Mutating a nanobody against a BrnT family toxin

Target, a bacterial BrnT family toxin: MVYKGRQITFEEACSTFFDDYAVTIEDIGHYDEQRLLTTGMSKDFRLLTVVWVESNDTFRLITAFEPTKDQQRRYEYAKRNS

Starting nanobody, numbered sequentially along its chain: QVQLQESGGGLVQAGGSLRLSCAASGHTFNILIEGWFRQAPGKEREFVGAIYIADGSPSYADSVKDRFTISRDNAKNTVYLEMNNLKPEDTAVYYCAAIKVLEETSYGITVKLYWGQGTQVTVSS

The two are predicted to dock like this:
């Protein structure tokens, strides 16, 4: 996946799970599984939104992309109120 | 199954140095990222730093960037956190964590997050 001319690797997307301030919401509109959206700071100091599914004690990462402005605002708000 | 074991914690005076180790054992194939977190009494757990196994590149939280160094000994499956110029606010339980790839398919990449038991670091003034 390419984001502003820089590819987002799965390694970088996974690193967002280490961000204690990450914000997770349900990805509405997907039909055959419950997908989640996590917006968090990556190891490379950029915010990413990661699409994933939780199953038992594992996570399946589907894709990652630049957060929307609403996702970024939600992250910043949650971080200030933690 | 991966087991992570931290060591090297202890009591140290402000300005001092300490090196933590995190040894990984079990099925350690396809570990993607190893990292360090810490939790001080009454505070939330916070990110300290991580190392990417494929290229050995590290990343750090701003609060520790110029003082802490992460390195890895691939032969021993051990990650080190070298902490220099320690301050009282660095006092915490330090946890090692790892992300391991379990499966790659056209539908995504399945990973699992593993945690160690923690080691206490206390910095006195």
């Amino acid at each position: 996946m390419v984001y502003k001319g820089r590819q987002i690797t799965f390694e970088e997307a996974c690193s967002t799970f280490f961000d204690d301030y990450a914000v997770t919401i349900e990805d509405i509109g997907h039909y055959d599984e419950q997908r989640l959206l996590t917006t968090g700071m990556s190891k490379d100091f950029r915010l990413l939104t990661v699409v994933w599914v939780e199953s038992n004690d594992t996570f399946r990462l589907i894709t990652a992309f630049e957060p929307t402005k609403d996702q970024q605002r939600r992250y910043e708000y949650a971080k200030r109120n933690s | 199954q991966v087991q992570l074991q931290e060591s090297g914690g202890g009591l140290v005076q402000a300005g001092g140095s300490l090196r933590l180790s995190c040894a990984a054992s079990g099925h350690t194939f396809n570990i993607l990222i190893e990292g360090w977190f810490r939790q001080a009494p009454g505070k939330e757990r916070e990110f300290v730093g991580a190392i990417y196994i494929a290229d050995g590149s590290p990343s750090y939280a701003d609060s520790v960037k110029d003082r802490f160094t992460i390195s890895r000994d691939n032969a021993k499956n051990t990650v080190y956190l070298e902490m220099n110029n320690l301050k009282p606010e660095d006092t915490a339980v330090y946890y090692c964590a790892a992300i391991k790839v379990l499966e790659e398919t056209s539908y995504g990449i399945t990973v699992k997050l593993y945690w160690g038991q923690g080691t206490q670091v206390t910095v006195s003034s």

All structures and binding effects here were predicted from computer models, not measured.

Trial 1. G108Q/V111A, both in CDR3, decreased predicted affinity and was discarded. Q108 packed against target R60, which glycine had only grazed, but neighboring binder Y107 lost its backbone hydrogen bond to that arginine. A111 kept valine's backbone pairing with target F59 but no longer reached target C14. Either loss could have contributed.

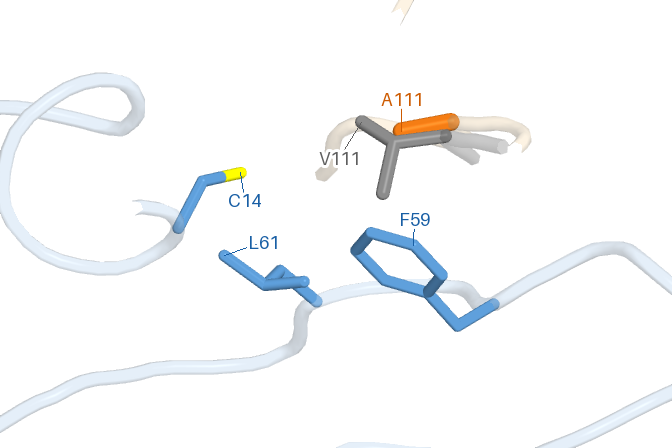
V111A beside target C14, F59 and L61, with the old side chain gray, the new one orange and target residues blue. These views use one predicted model apiece and draw its polar contacts as dashes; the text goes by what most predictions agree on, which may be fewer bonds.

Trial 2. S57I/T110I left predicted affinity about the same, so the starting design remained the running best. In CDR2, I57 gave up serine's slight contact with target K43. In CDR3, I110 packed against target T58 and R60, which threonine had only brushed. Binder L102 meanwhile lost target T58, so gains and losses may have canceled.

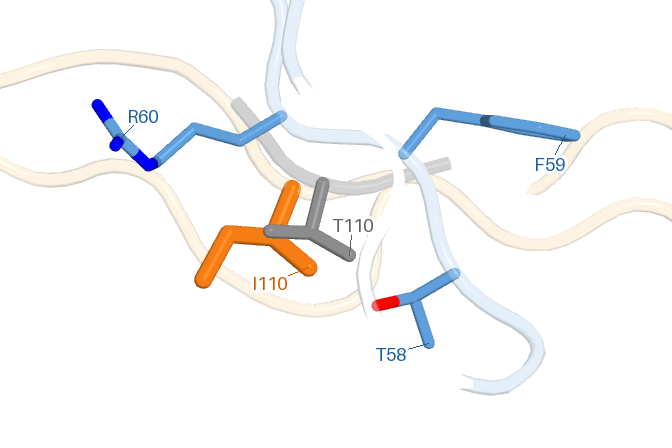
T110I with target T58, F59 and R60.

Trial 3. S57G/I109P made little difference in silico and was not kept. Binder G57 had no steady target contact. In CDR3, P109 preserved isoleucine's packing on target F10 and its backbone hydrogen bond with target L61. Proline has no amide hydrogen to donate, so the bond presumably used its carbonyl.

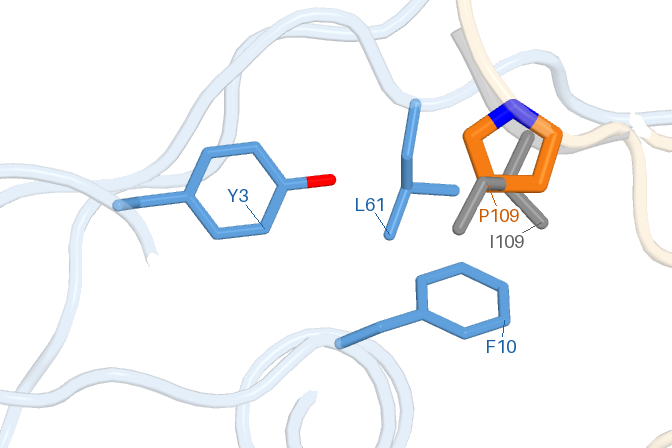
I109P with target Y3, F10 and L61.

Trial 4. F29D was computed to be neutral and was set aside. Neither side chain at this CDR1 position touched the target consistently, which probably explains why an acid could replace an aromatic ring at no evident cost.

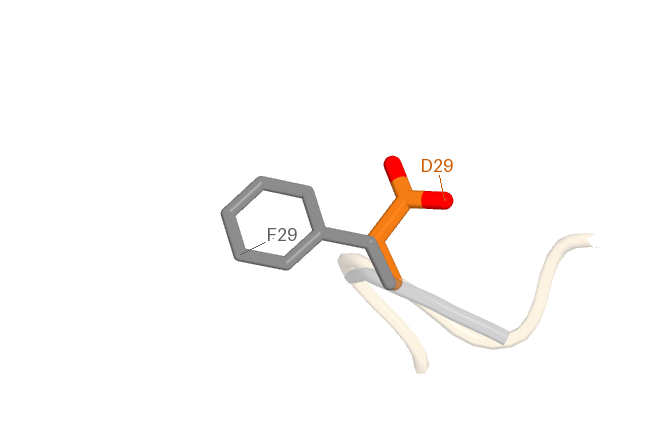
F29D, with no target residue near enough to draw.

Trial 5. I33L/V111D performed on a par with the running best in silico and was not adopted. In CDR1, L33 still packed on target S15 and F18 but lost target E11. Binder D111 traded target C14 for F10 while keeping the backbone bond to target F59. Main-chain pairing needs no particular side chain, which may explain the tolerance for aspartate.

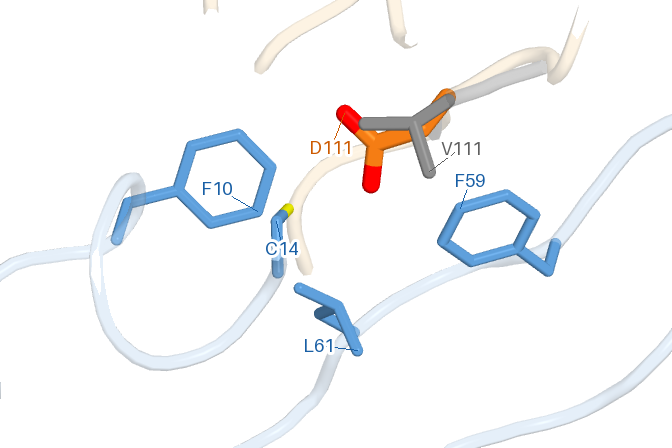
V111D with target F10, C14, F59 and L61.

Trial 6. S59Q increased predicted affinity and became the running best. Serine at this CDR2 position had packed only against target K43, whereas the longer glutamine also reached target F18. Covering more of that hydrophobic ring plausibly outweighed the packing lost elsewhere, including binder I33 on target S15 and binder I99 on target C14.

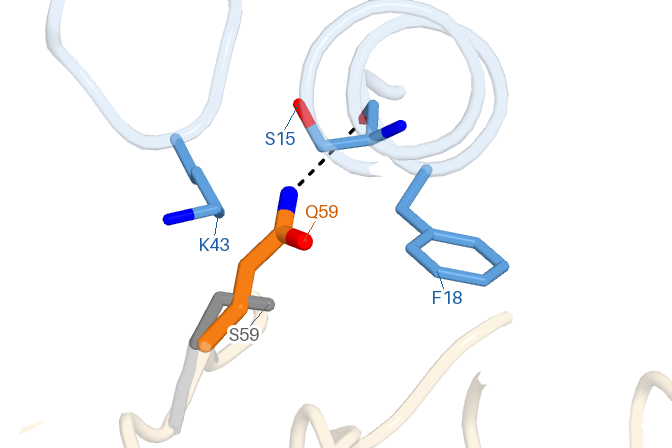
S59Q with target S15, F18 and K43, the old binder laid onto the new pose.

Trial 7. With L32W, predicted affinity held steady, and the S59Q design remained the running best. Leucine in CDR1 had packed on target E11, and tryptophan added target F10. Extra bulk against this helix was apparently accommodated without being rewarded.

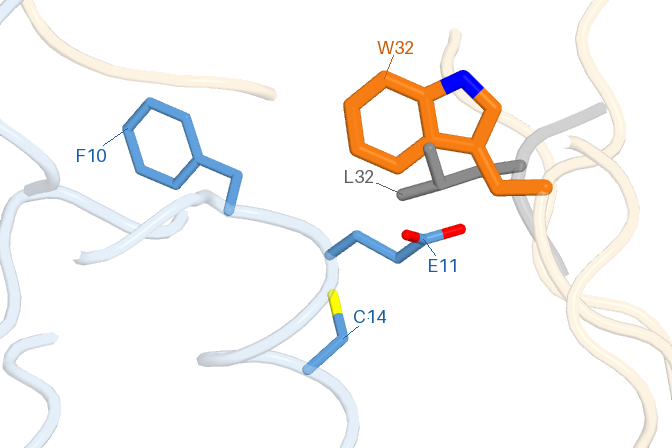
L32W with target F10, E11 and C14.

Trial 8. S57D/G108D underperformed the running best in silico and was dropped. The aspartate at binder position 57 lost serine's light contact with target K43. Binder D108 formed a salt bridge with target R60, but binder Y107 again lost its backbone bond to that residue. Glycine may permit a loop shape suited to that bond, although the change at 57 could also have mattered.

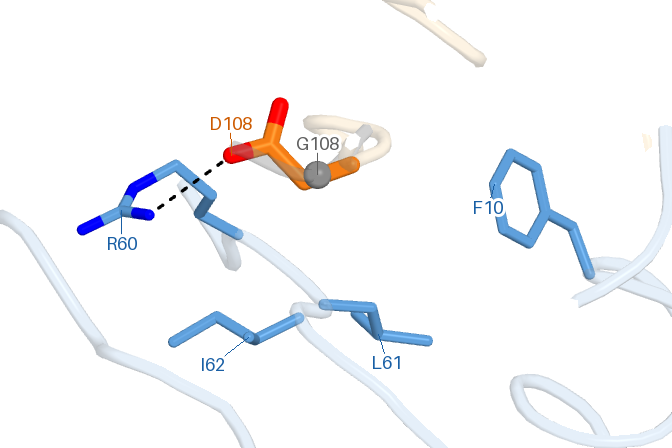
G108D with target F10, R60, L61 and I62.

Trial 9. L32H/A54S was computed to be favorable and joined S59Q in the running best. Binder H32 extended leucine's packing to target M1 and F10 and hydrogen-bonded to target E11. In CDR2, where alanine had scarcely reached E11, S54 bonded to it through both backbone and side chain. Supplying donors to this carboxylate probably helped, despite the like charge of binder D55 nearby, but neither mutation was tested alone.

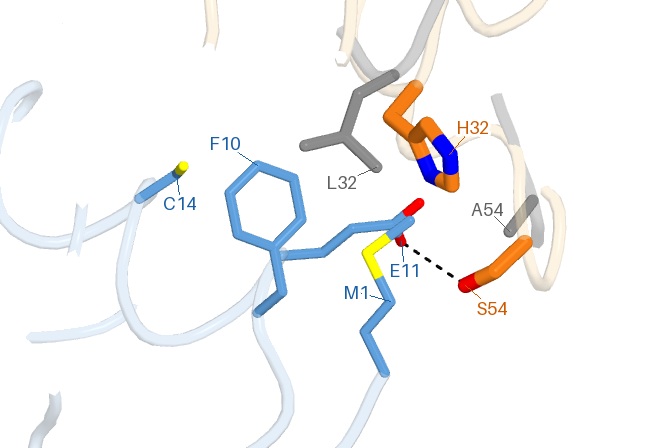
L32H/A54S with target M1, F10, E11 and C14.

Trial 10. Predicted affinity fell with V101T/E104D, and the pair was rejected. In CDR3, valine had packed on target M1 and F10, and glutamate on M1. The more polar T101 and shorter D104 kept only glancing contacts, and binder H32 lost its packing and hydrogen bond with target E11. Loosening the cover over this nonpolar patch may have unsettled the adjacent polar contact.

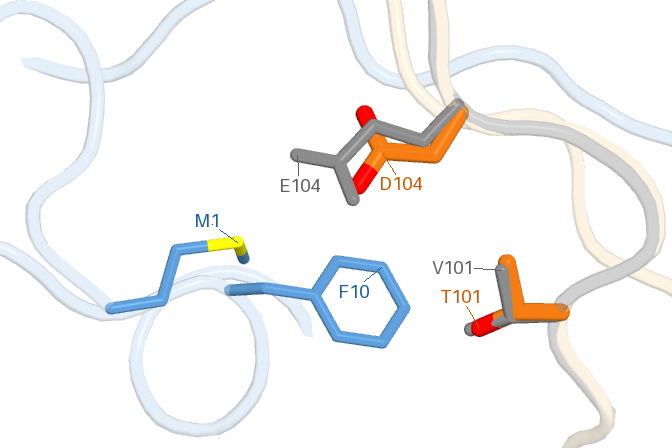
V101T/E104D with target M1 and F10.

Trial 11. G108T/V111A was computed to be roughly neutral and was not carried forward. Binder T108 packed on target R60 and I62, while binder Y107 once more lost its bond to R60. A111 retained valine's contacts with target F10 and F59, and binder I99 gained packing on both rings. The added packing may have offset the missing bond.

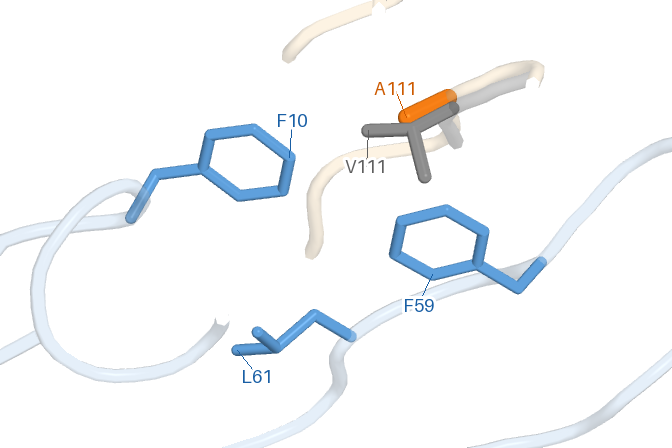
V111A with target F10, F59 and L61.

Trial 12. A50M/E104W sharply decreased predicted affinity and was discarded. In CDR2, M50 packed on target F18 just as alanine had, while binder W104 kept target M1 and added F10. These contacts do not explain the drop. Crowding by either larger side chain is possible, but remains a guess.

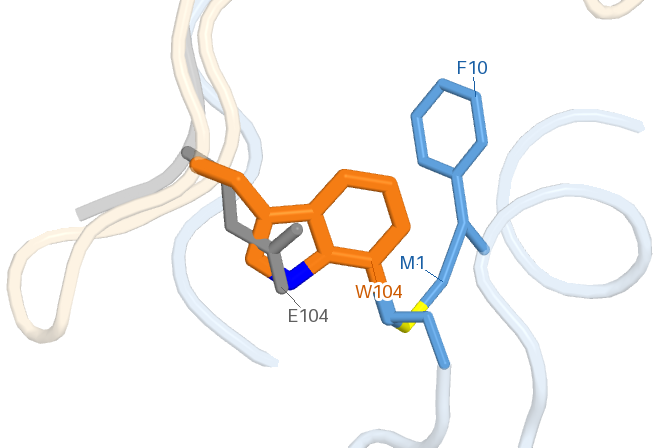
E104W with target M1 and F10.

Trial 13. I33Y/Y52K underperformed by a wide margin in silico and was not kept. Binder Y33 lost isoleucine's packing on target C14 and F18, touching E11 and K43 instead. In CDR2, K52 formed a salt bridge with target E11 but gave up tyrosine's packing. The pose shifted, and binder F47 and A50 also left target F18. A new charge pair seemed a poor substitute for that hydrophobic cluster.

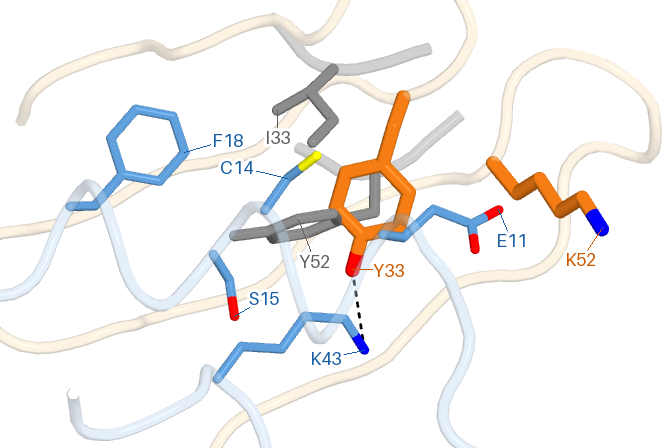
I33Y/Y52K with target E11, C14, S15, F18 and K43.

Trial 14. V101D/I109L was computed to be strongly unfavorable, leaving the running best unchanged. Binder L109 reproduced isoleucine's packing and its backbone bond with target L61. D101, however, lost target M1 and F10, and binder H32 lost its hydrogen bond to target E11. The resemblance to trial 10 suggests that position 101 needs a nonpolar side chain, though both trials carried a second mutation.

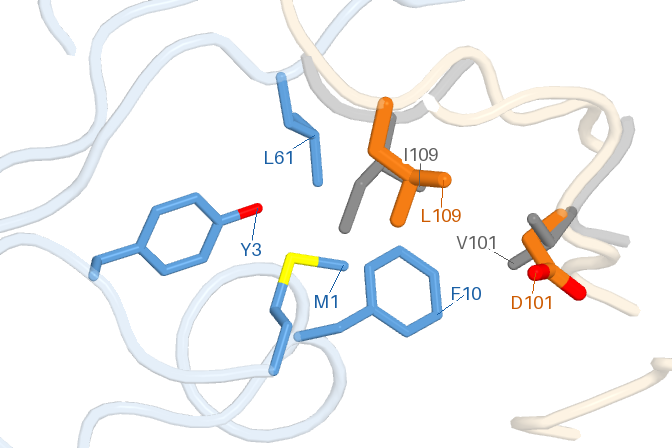
V101D/I109L with target M1, Y3, F10 and L61.

Trial 15. I99F/T110N brought no clear change in predicted affinity and was left behind. In CDR3, F99 kept isoleucine's contact with target F18 and added target F59. N110 packed on target R60, which threonine had only skimmed. As in trial 2, closer contact from position 110 came with no net gain.

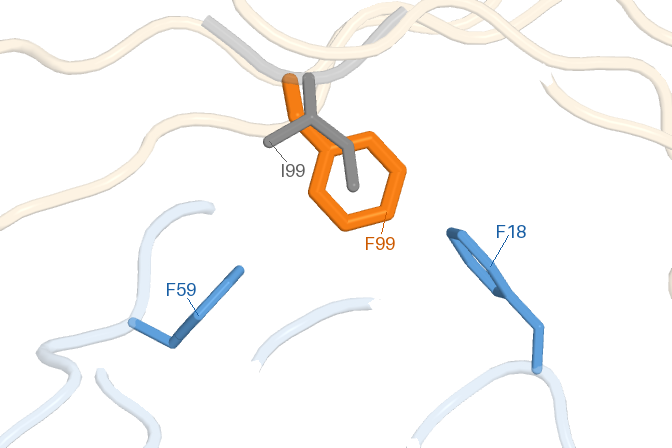
I99F with target F18 and F59.

Trial 16. Y52H lowered predicted affinity and was rejected. Histidine kept tyrosine's packing on target S15 and K43 but lost target E11. Binder I33 also lost E11, and binder S54 lost its backbone bond to it. The smaller, more polar ring may have supported this arrangement less well, and a new bond from binder Q59 to the backbone of target S15 did not compensate.

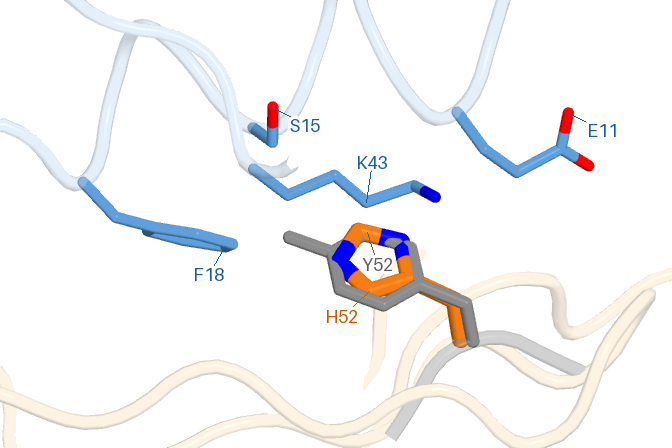
Y52H with target E11, S15, F18 and K43.

Trial 17. A50D caused a large fall in predicted affinity and was dropped. Alanine had packed on target F18, whereas aspartate formed a salt bridge with target K43. The pose shifted, pulling binder I33 off target C14 and F18 and binder H32 off its packing on target E11. A carboxylate is costly to bury beside a phenyl ring, which probably drove the rearrangement.

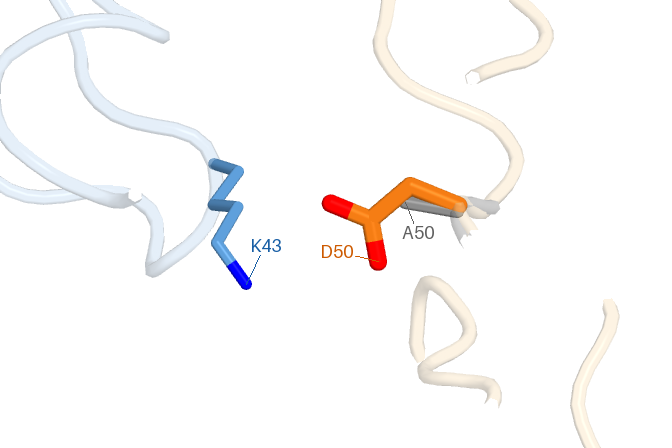
A50D with target K43, the old binder laid onto the new pose.

Trial 18. Y52F/V111A outperformed the running best in silico and replaced it. Binder F52 kept tyrosine's packing on target E11, S15 and K43 and added F18, while binder S57 gained a hydrogen bond to K43. A111 preserved valine's contacts, and binder I99 again gained target F10 and F59, perhaps using the vacated space. Since V111A had brought no net gain in its earlier pairings, the more hydrophobic ring at 52 may have mattered more, but the two were not separated.

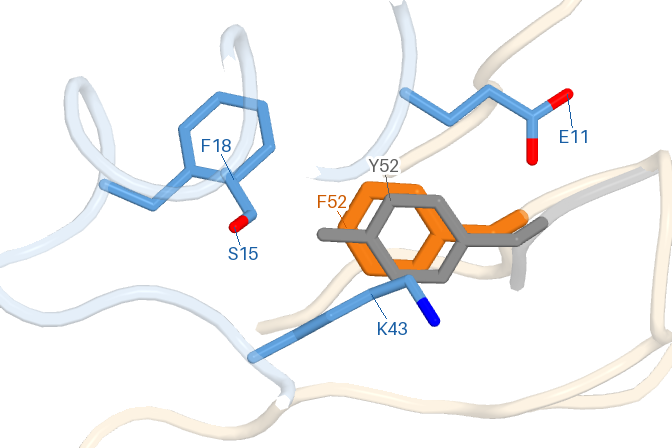
Y52F with target E11, S15, F18 and K43.

The best design overall carried L32H/Y52F/A54S/S59Q/V111A. It far outperformed the starting nanobody in silico, and its interface was predicted with confidence.

Final sequence: QVQLQESGGGLVQAGGSLRLSCAASGHTFNIHIEGWFRQAPGKEREFVGAIFISDGSPQYADSVKDRFTISRDNAKNTVYLEMNNLKPEDTAVYYCAAIKVLEETSYGITAKLYWGQGTQVTVSS

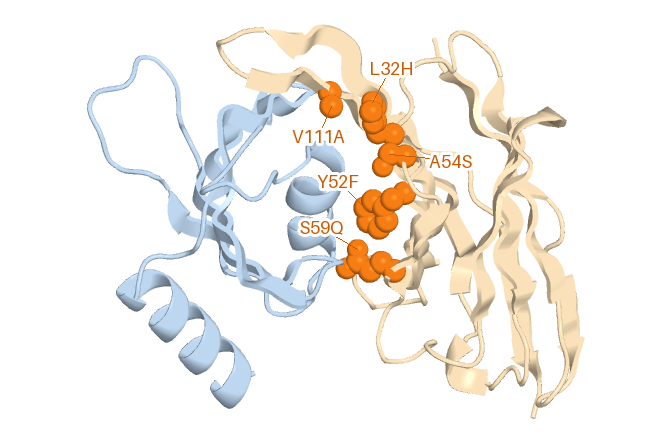
The final complex, with the target pale blue, the binder pale orange and side chains that differ from the start as orange spheres.

Against this target, the predictions favor close, uncharged packing on the helical residues F10 and F18. Target F18 was surrounded by binder I33, framework F37 and F47, a small alanine at 50, phenylalanine at 52 and glutamine at 59. Target F10 was covered by binder H32, I99, V101, I109 and A111, with nonpolar valine apparently important at 101. For target E11, the predictions favor hydrogen-bond donors at binder 32 and 54, while target K43 paired with binder D55 and S57.

Along the target's strand, the predictions favor preserving backbone bonds from binder 107, 109 and 111 to target R60, L61 and F59, respectively. Side chains at 109 and 111 could vary, but every replacement of binder G108 came with loss of the R60 bond. The predictions also argue against aspartate at binder 50 and histidine at 52 and, less certainly because they were tested in pairs, against lysine at 52, polar residues at 101 and added bulk at 33, 50 or 104. Above all, they disfavor trading hydrophobic packing on target F18 for a salt bridge.